User: The target is the uncharacterized protein YqiB from Escherichia coli O157:H7.

Target sequence: MKRYTPDFPEMMRLCEMNFSQLRRLLPRNDAPGETVSYQVANAQYRLTIVESTRYTTLVTIEQTAPAISYWSLPSMTVRLYHDAMVAEVCSSQQIFRFKARYDYPNKKLHQRDEKHQINQFLADWLRYCLAHGAMAIPVY

Starting antibody Fv, numbered sequentially along each chain: VH: QVQLVQSGAEVKKPGASVKVSCKASGYTFTKYAINWVRQAPGQGLEWMGEIVPHNGLPYYDEKFQGRVTMTRDTSISTAYMELSRLRSDDTAVYYCARDENYRYYYFAYWGQGTTVTVSS VL: DIQMTQSPSFLSASVGDRVTITCRASQSISTDLAWYQQKPEKAPKRLIYKASNLASGVPSRFSGSGSGTEFTLTISSLQPEDFATYYCQQYNRLQSTFGQGTKLEIK

Modelled complex:
């Protein structure tokens, strides 16, 4: 029995999980512009540090392959709060395009709580990447 | 002052399990991952996995998948590593270590080590 | 799996000597490298992080350099207490790996 009604304790737990899993994939060097790319199954993703302070880190996540259908994974901007140990999606402008391509679970409920739905999508994506043994693409 | 204090040495037979504890003090236990690293006699260091104490979420090196379990008890600021189906080549010193912060896996603080001997 | 290769495996030097230990990664790790000192029956002690940053309390005679695939640890004037085994560690990937070690003996 899953609902998109906001539940602040549940939303907090979701964002805490996202922090813990996302940190495993971040570039270790946190200078702005630093990137890491991953091969996960037949897709490639790039994480880029946009900014990093003592208190927060802002990261973009984008799919870089396959580019044929483009927008398979919408671009996401995620902010990590170091002291609170939470990560939240800051930008939501691309989530509706995602549902059109993959029949994502939020296709009928996307307008009720887009912030919760986007953070749940991030969680699902992180679980997928870590379960499929995300392989960092070497940089030479 | 940050301290990681580990449980004492263990002698085990092949096929048994061992559970090593690592009690943390001097910092907020939930803010930093606890890593486990082992060192066989005359060998280098080998990373085994990590646990994030905040939510108890572990991640294991592939070599140890299926044999290692990492847990924690936040009420007593203690992390645990359990290795099952022990073999003689599991004889090693087992260390717990704390990372610097959530983004870096270099280890500023180490436990004193726990010697585990597996012999028939 | 990122492999870390140290050279030399063994080094003998005199007090006051300049000593250099090299660590090579099988693929680029940017500056995600740490150096550790380990004395017999002791836990490793962190010397250097982010390839070149000296850890707090570590004597200034220790320095690190490098990026990408090749890194060095330098001891500018060897002291008797520097007898130890030295390890490099990459932390560029979730699965961290260590070099095989360099044992430094003082003549």
């Amino acid at each position: 029995m899953k609902r998109y009604t906001p539940d602040f304790p549940e939303m907090m737990r979701l964002c805490e999980m996202n922090f813990s899993q996302l940190r495993r994939l971040l570039p270790r060097n946190d200078a702005p512009g630093e990137t890491v790319s991953y091969q996960v199954a037949n897709a490639q993703y790039r994480l880029t540090i946009v900014e990093s302070t003592r208190y927060t880190t802002l990261v973009t996540i984008e799919q870089t392959a396959p580019a044929i259908s483009y927008w398979s994974l919408p671009s996401m901007t995620v902010r990590l709060y170091h002291d609170a140990m939470v990560a939240e999606v800051c930008s939501s402008q691309q989530i509706f395009r995602f549902k059109a391509r993959y029949d994502y679970p939020n296709k009928k409920l996307h307008q009720r709580d887009e912030k919760h739905q986007i953070n749940q999508f991030l969680a699902d994506w992180l679980r997928y990447c870590l379960a499929h043994g995300a392989m960092a693409i070497p940089v030479y | 002052q940050v301290q990681l204090v580990q449980s004492g040495a263990e002698v085990k037979k092949p096929g048994a399990s061992v559970k090593v504890s690592c009690k943390a003090s001097g910092y907020t236990f939930t803010k930093y991952a606890i890593n486990w690293v082992r060192q066989a006699p005359g060998q280098g260091l080998e990373w085994m996995g990590e646990i994030v104490p905040h939510n108890g979420l572990p991640y294991y090196d592939e070599k140890f998948q299926g044999r290692v379990t990492m847990t924690r008890d936040t009420s007593i600021s203690t992390a645990y590593m359990e290795l099952s189906r022990l073999r003689s080549d599991d004889t090693a010193v087992y260390y717990c270590a704390r990372d610097e912060n959530y983004r870096y896996y270099y280890f500023a603080y180490w436990g004193q080590g726990t010697t585990v001997t597996v012999s028939s | 799996d990122i492999q870390m290769t140290q050279s030399p495996s063994f080094l003998s030097a005199s007090v006051g000597d300049r000593v250099t230990i090299t660590c090579r990664a099988s693929q680029s790790i940017s500056t995600d490298l740490a150096w550790y000192q380990q004395k017999p029956e002791k836990a490793p002690k962190r010397l250097i992080y982010k390839a070149s940053n000296l850890a707090s309390g570590v004597p200034s005679r220790f320095s690190g350099s490098g990026s990408g695939t090749e890194f060095t640890l330098t001891i500018s004037s060897l002291q008797p207490e520097d007898f130890a085994t030295y390890y490099c560690q990459q932390y560029n990937r979730l699965q961290s790996t260590f070099g095989q070690g360099t044992k430094l003996e003082i003549k």

Model: Every structure and binding outcome here is predicted from a modeled interface rather than measured.

User: VH Y105 hydrogen-bonds to target R23 and rests against R23 and R28. Rate VH Y105F as positive, negative, or null for predicted affinity.

Model: Positive, most likely, so this candidate becomes the parent sequence. F105 loses the hydrogen bond but still touches both arginines and adds target R24. The ring seems to matter more than the hydroxyl, as aromatic faces suit arginine's flat tip.

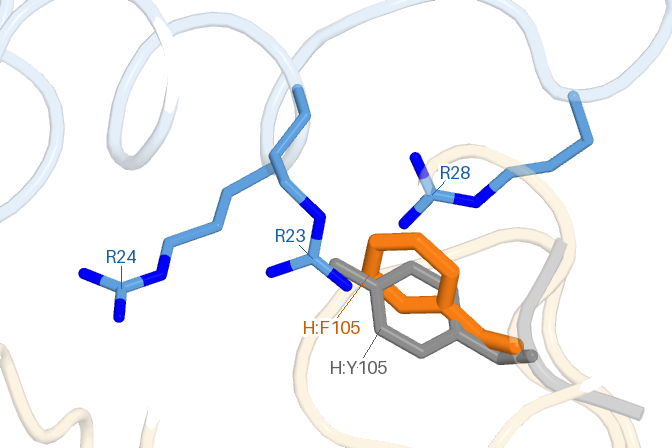
VH Y105F, with the old side chain gray, the new one orange, and target R23, R24 and R28 blue. Dashes in these pictures mark polar contacts in a single prediction; the text goes by what most predictions agree on, which may be fewer bonds.

User: VH E50 forms salt bridges with target R23 and R24. Classify the modeled effect of VH E50D on affinity: enhancing, neutral, or detrimental?

Model: Neutral, so the parent sequence stays. The shorter aspartate reaches only R24, suggesting that this position's bridge to R23 is dispensable.

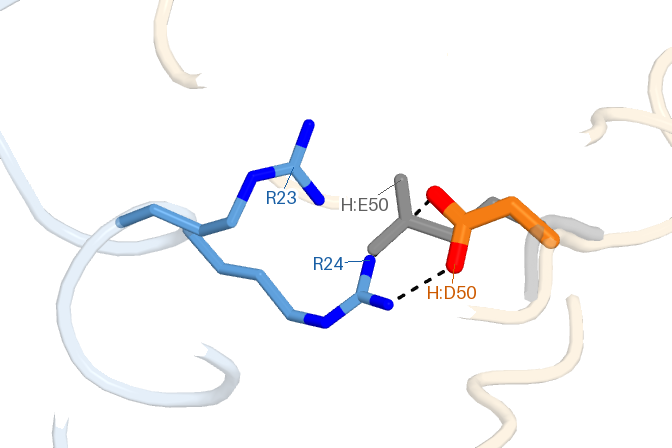
VH E50D beside target R23 and R24.

User: VH R103 lies against target D30 and forms a salt bridge with it. How does VH R103L alter the interaction?

Model: It leaves the predicted interaction about the same and is not kept. Leucine touches target L26 and D30, perhaps making up in packing what it loses in charge pairing.

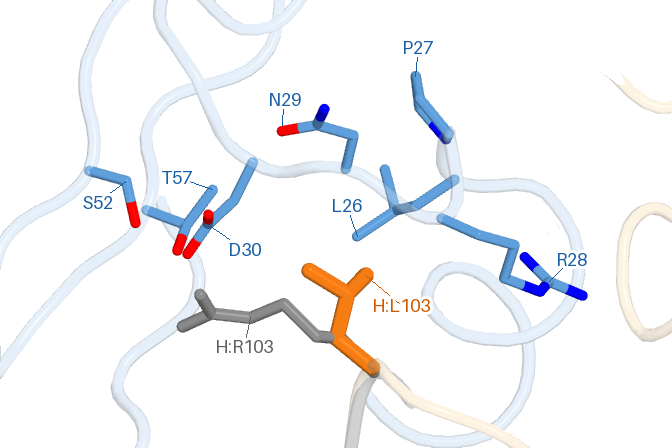
VH R103L near target L26 and D30.

User: VH H54 hydrogen-bonds to target E16 and touches E16 and M85. Is VH H54L positive, negative, or null for affinity?

Model: Positive, the prediction says, and the swap joins the parent sequence. Leucine retains only the packing against E16, so the contacts do not explain the gain.

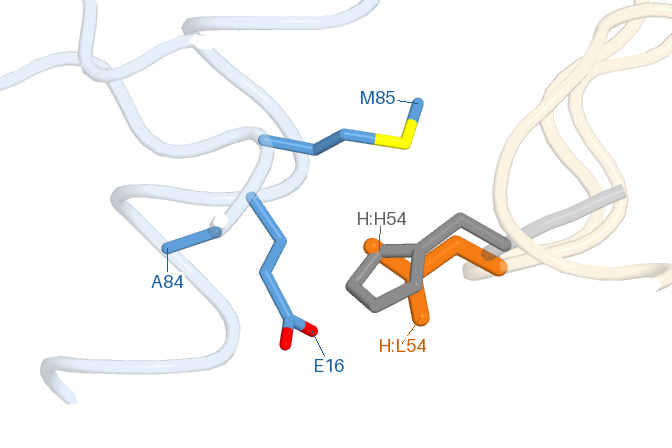
VH H54L beside target E16 and M85.

User: In CDR-H2, VH V52 touches target S20, while VH L57 meets target M17 and Q21. Classify VH V52F with VH L57D: enhancing, neutral, or detrimental?

Model: Enhancing, as modeled, and both carry forward. F52 spreads across target F19, S20, R23 and M85. D57 keeps M17, hydrogen-bonds to S20, and engages target R24 through a salt bridge and its own backbone. Fuller packing and complementary charge could each help, but this candidate cannot separate them.

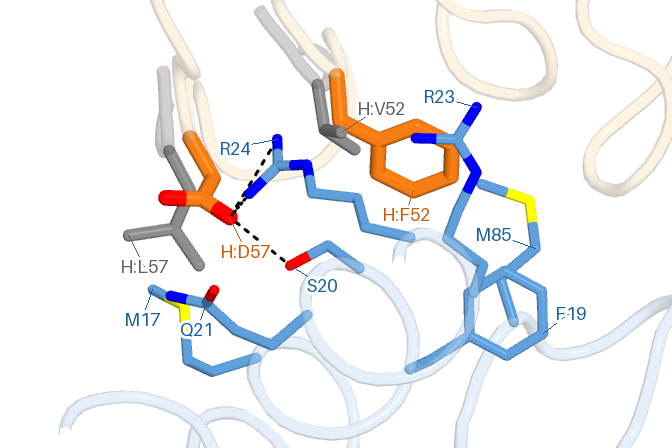
VH V52F and L57D among target M17, F19, S20, R23, R24 and M85.

User: VH D57 now holds target M17, S20 and R24, and VL D32 touches target R28. How does VH D57A with VL D32N alter the interaction?

Model: The predicted interaction is diminished, so neither is kept. A57 retains only its backbone hydrogen bond to R24, while N32 still touches R28. Losing the VH carboxylate is the likelier cause, though the swaps come together.

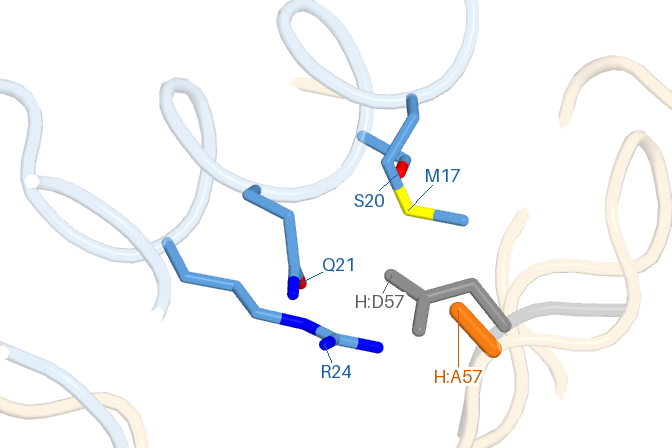
VH D57A near target M17, S20 and R24.

User: VH K31 forms a salt bridge with target D83 and touches M85. Rate the expected effect on affinity of VH K31R plus VL D32N, again beside target R28.

Model: Null, most likely, and the parent sequence stands. R31 keeps M85 and trades the bridge for hydrogen bonds to the backbone of target H82 and D83. N32 stays against R28. Its apparent tolerance here points toward VH D57A in the previous candidate, unless K31R masks a cost.

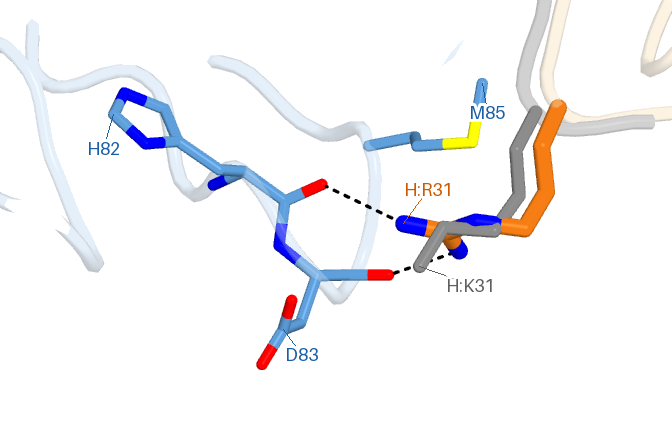
VH K31R beside target H82, D83 and M85.

User: VH F52 covers target F19, S20, R23 and M85. Is VH F52H enhancing, neutral, or detrimental?

Model: Detrimental to computed affinity, so phenylalanine stays. Histidine keeps R23 and M85 but loses F19 and S20. A smaller, more polar ring probably suits this partly hydrophobic patch less well.

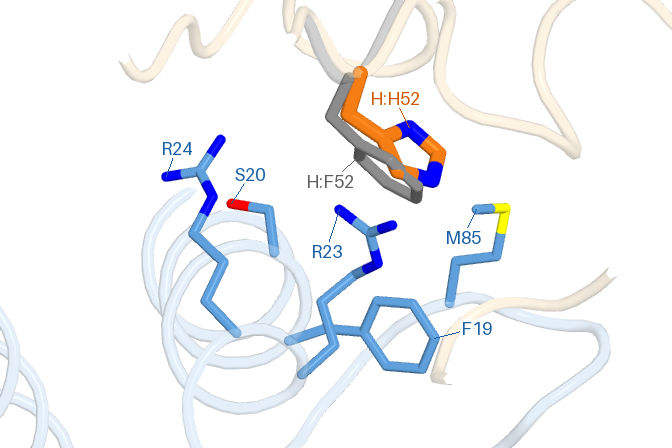
VH F52H with target F19, S20, R23 and M85.

User: The VH D57 side chain touches target M17, hydrogen-bonds to S20 and pairs with R24. State how VH D57Q alters the interaction.

Model: It is predicted to weaken, and the swap is dropped. Like alanine, glutamine keeps only its backbone hydrogen bond to R24. This isolated change suggests that polarity alone cannot replace a short, negatively charged side chain.

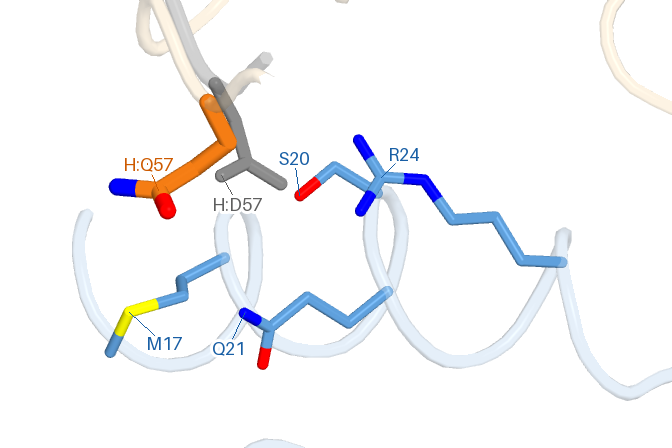
VH D57Q near target M17, S20 and R24.

User: VH L54 sits against target E16 and M85 in the parent sequence. Rate VH L54R: positive, negative, or null?

Model: Most likely null for predicted affinity, so leucine remains. Arginine preserves that packing and adds a salt bridge to E16. The cost of stripping water from the charges may cancel the benefit.

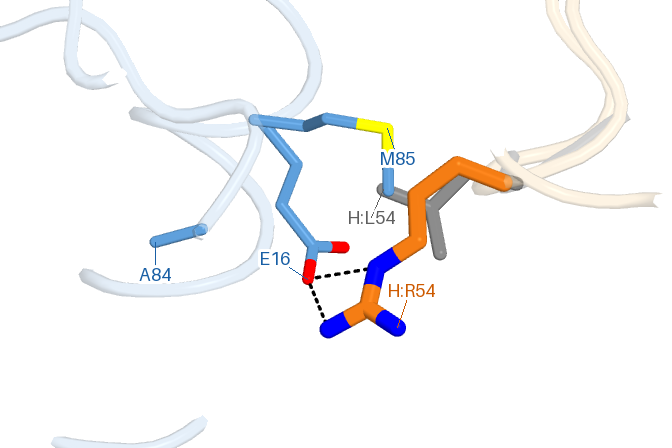
VH L54R beside target E16 and M85.

User: VH F52 contacts target F19, S20, R23 and M85, and VH D57 contacts target M17, S20 and R24. Classify VH F52D combined with VH D57V.

Model: Strongly detrimental in the prediction, and neither carries forward. D52 meets only S20, with a hydrogen bond. V57 keeps M17 and its backbone bond to R24 but loses the salt bridge and the S20 bond. The bridge from VH D99 to target R23 also disappears. Giving up hydrophobic cover and charge pairing together plausibly explains the large drop, though each swap's share is unknown.

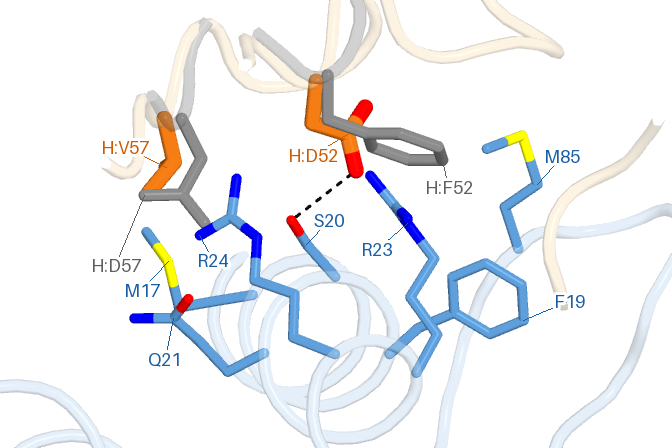
VH F52D and D57V among target M17, F19, S20, R23, R24 and M85.

User: How does VH F52L, replacing the ring that lies on target F19, S20, R23 and M85, alter the interaction?

Model: Modeled binding is essentially unaltered, and the parent sequence is retained. Leucine touches only S20 and M85. Since histidine also loses contacts and fares worse, hydrophobic character may matter more here than aromaticity.

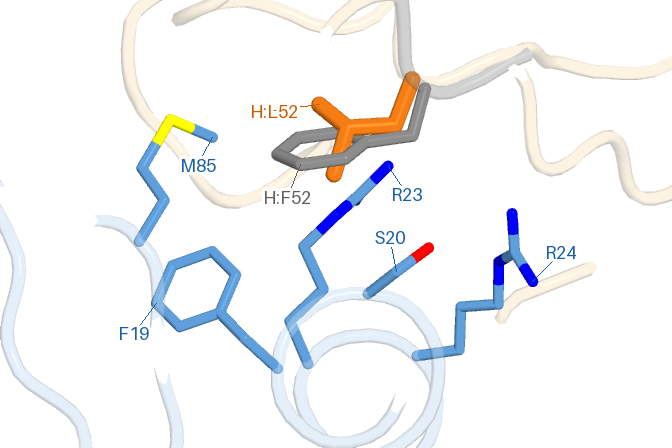
VH F52L with target F19, S20, R23 and M85.

User: VH R103 currently touches target L26 and D30 and hydrogen-bonds to the backbone of P27. Rate VH R103V for predicted affinity.

Model: Null, most likely, so it is set aside. Valine touches target R28 instead, while VH Y104 gains contacts with target R28, N29 and D30. The loop appears able to compensate.

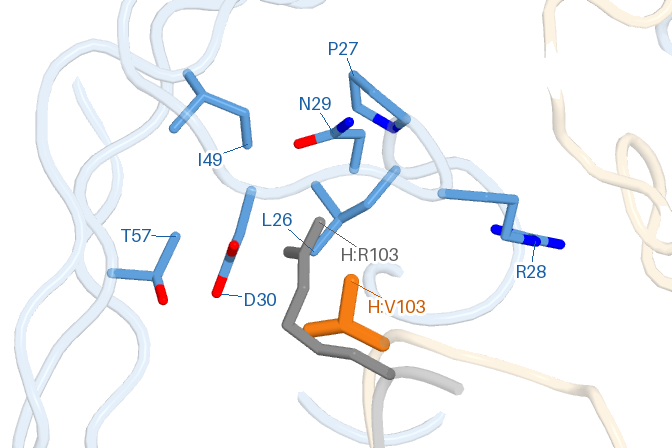
VH R103V near target L26, P27, R28 and D30.

User: VL R93, in CDR-L3, rests on target A136. Is VL R93K enhancing, neutral, or detrimental?

Model: Detrimental, as computed, so arginine stays. Lysine touches target P138 instead, and VH Y59 loses contact with target L130. The charge is unchanged, so arginine's reach or broad, flat tip may be what counts.

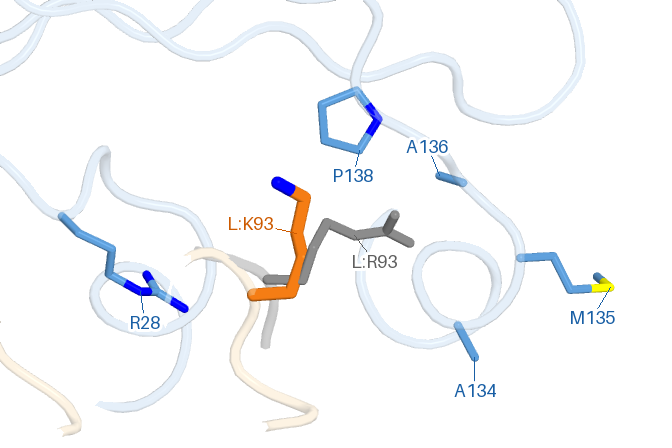
VL R93K beside target A136 and P138.

User: Which candidate is best overall?

Model: The one carrying VH V52F, H54L, L57D and Y105F, with VL unchanged. It is predicted to bind far better than the starting design, and its interface is modeled with confidence.

Final sequence: VH: QVQLVQSGAEVKKPGASVKVSCKASGYTFTKYAINWVRQAPGQGLEWMGEIFPLNGDPYYDEKFQGRVTMTRDTSISTAYMELSRLRSDDTAVYYCARDENYRYFYFAYWGQGTTVTVSS VL: DIQMTQSPSFLSASVGDRVTITCRASQSISTDLAWYQQKPEKAPKRLIYKASNLASGVPSRFSGSGSGTEFTLTISSLQPEDFATYYCQQYNRLQSTFGQGTKLEIK

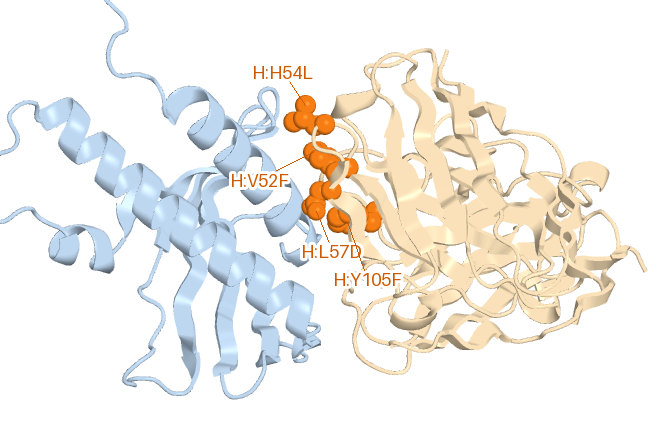
The whole final complex, with the target pale blue, the binder pale orange, and side chains that differ from the start as orange spheres.

User: What does this target want from a binder?

Model: The predictions favor acids and aromatic rings around target R23, R24 and R28. VH E50, D57 and D99 supply salt bridges, while VH Y59, Y102 and F105 and VL Y91 supply rings. They also favor a sizable hydrophobic residue at VH 52, phenylalanine or leucine, over target S20 and M85. Aspartate is preferred at VH 57, phenylalanine over tyrosine at VH 105, and leucine or arginine over histidine at VH 54. VH 50 accepts either acid, and VH 103 tolerates leucine or valine.

They disfavor histidine at VH 52, losing the acid at VH 57, lysine at VL 93, and especially aspartate at VH 52 paired with valine at VH 57. An extra salt bridge or hydrogen bond does not by itself ensure better predicted binding.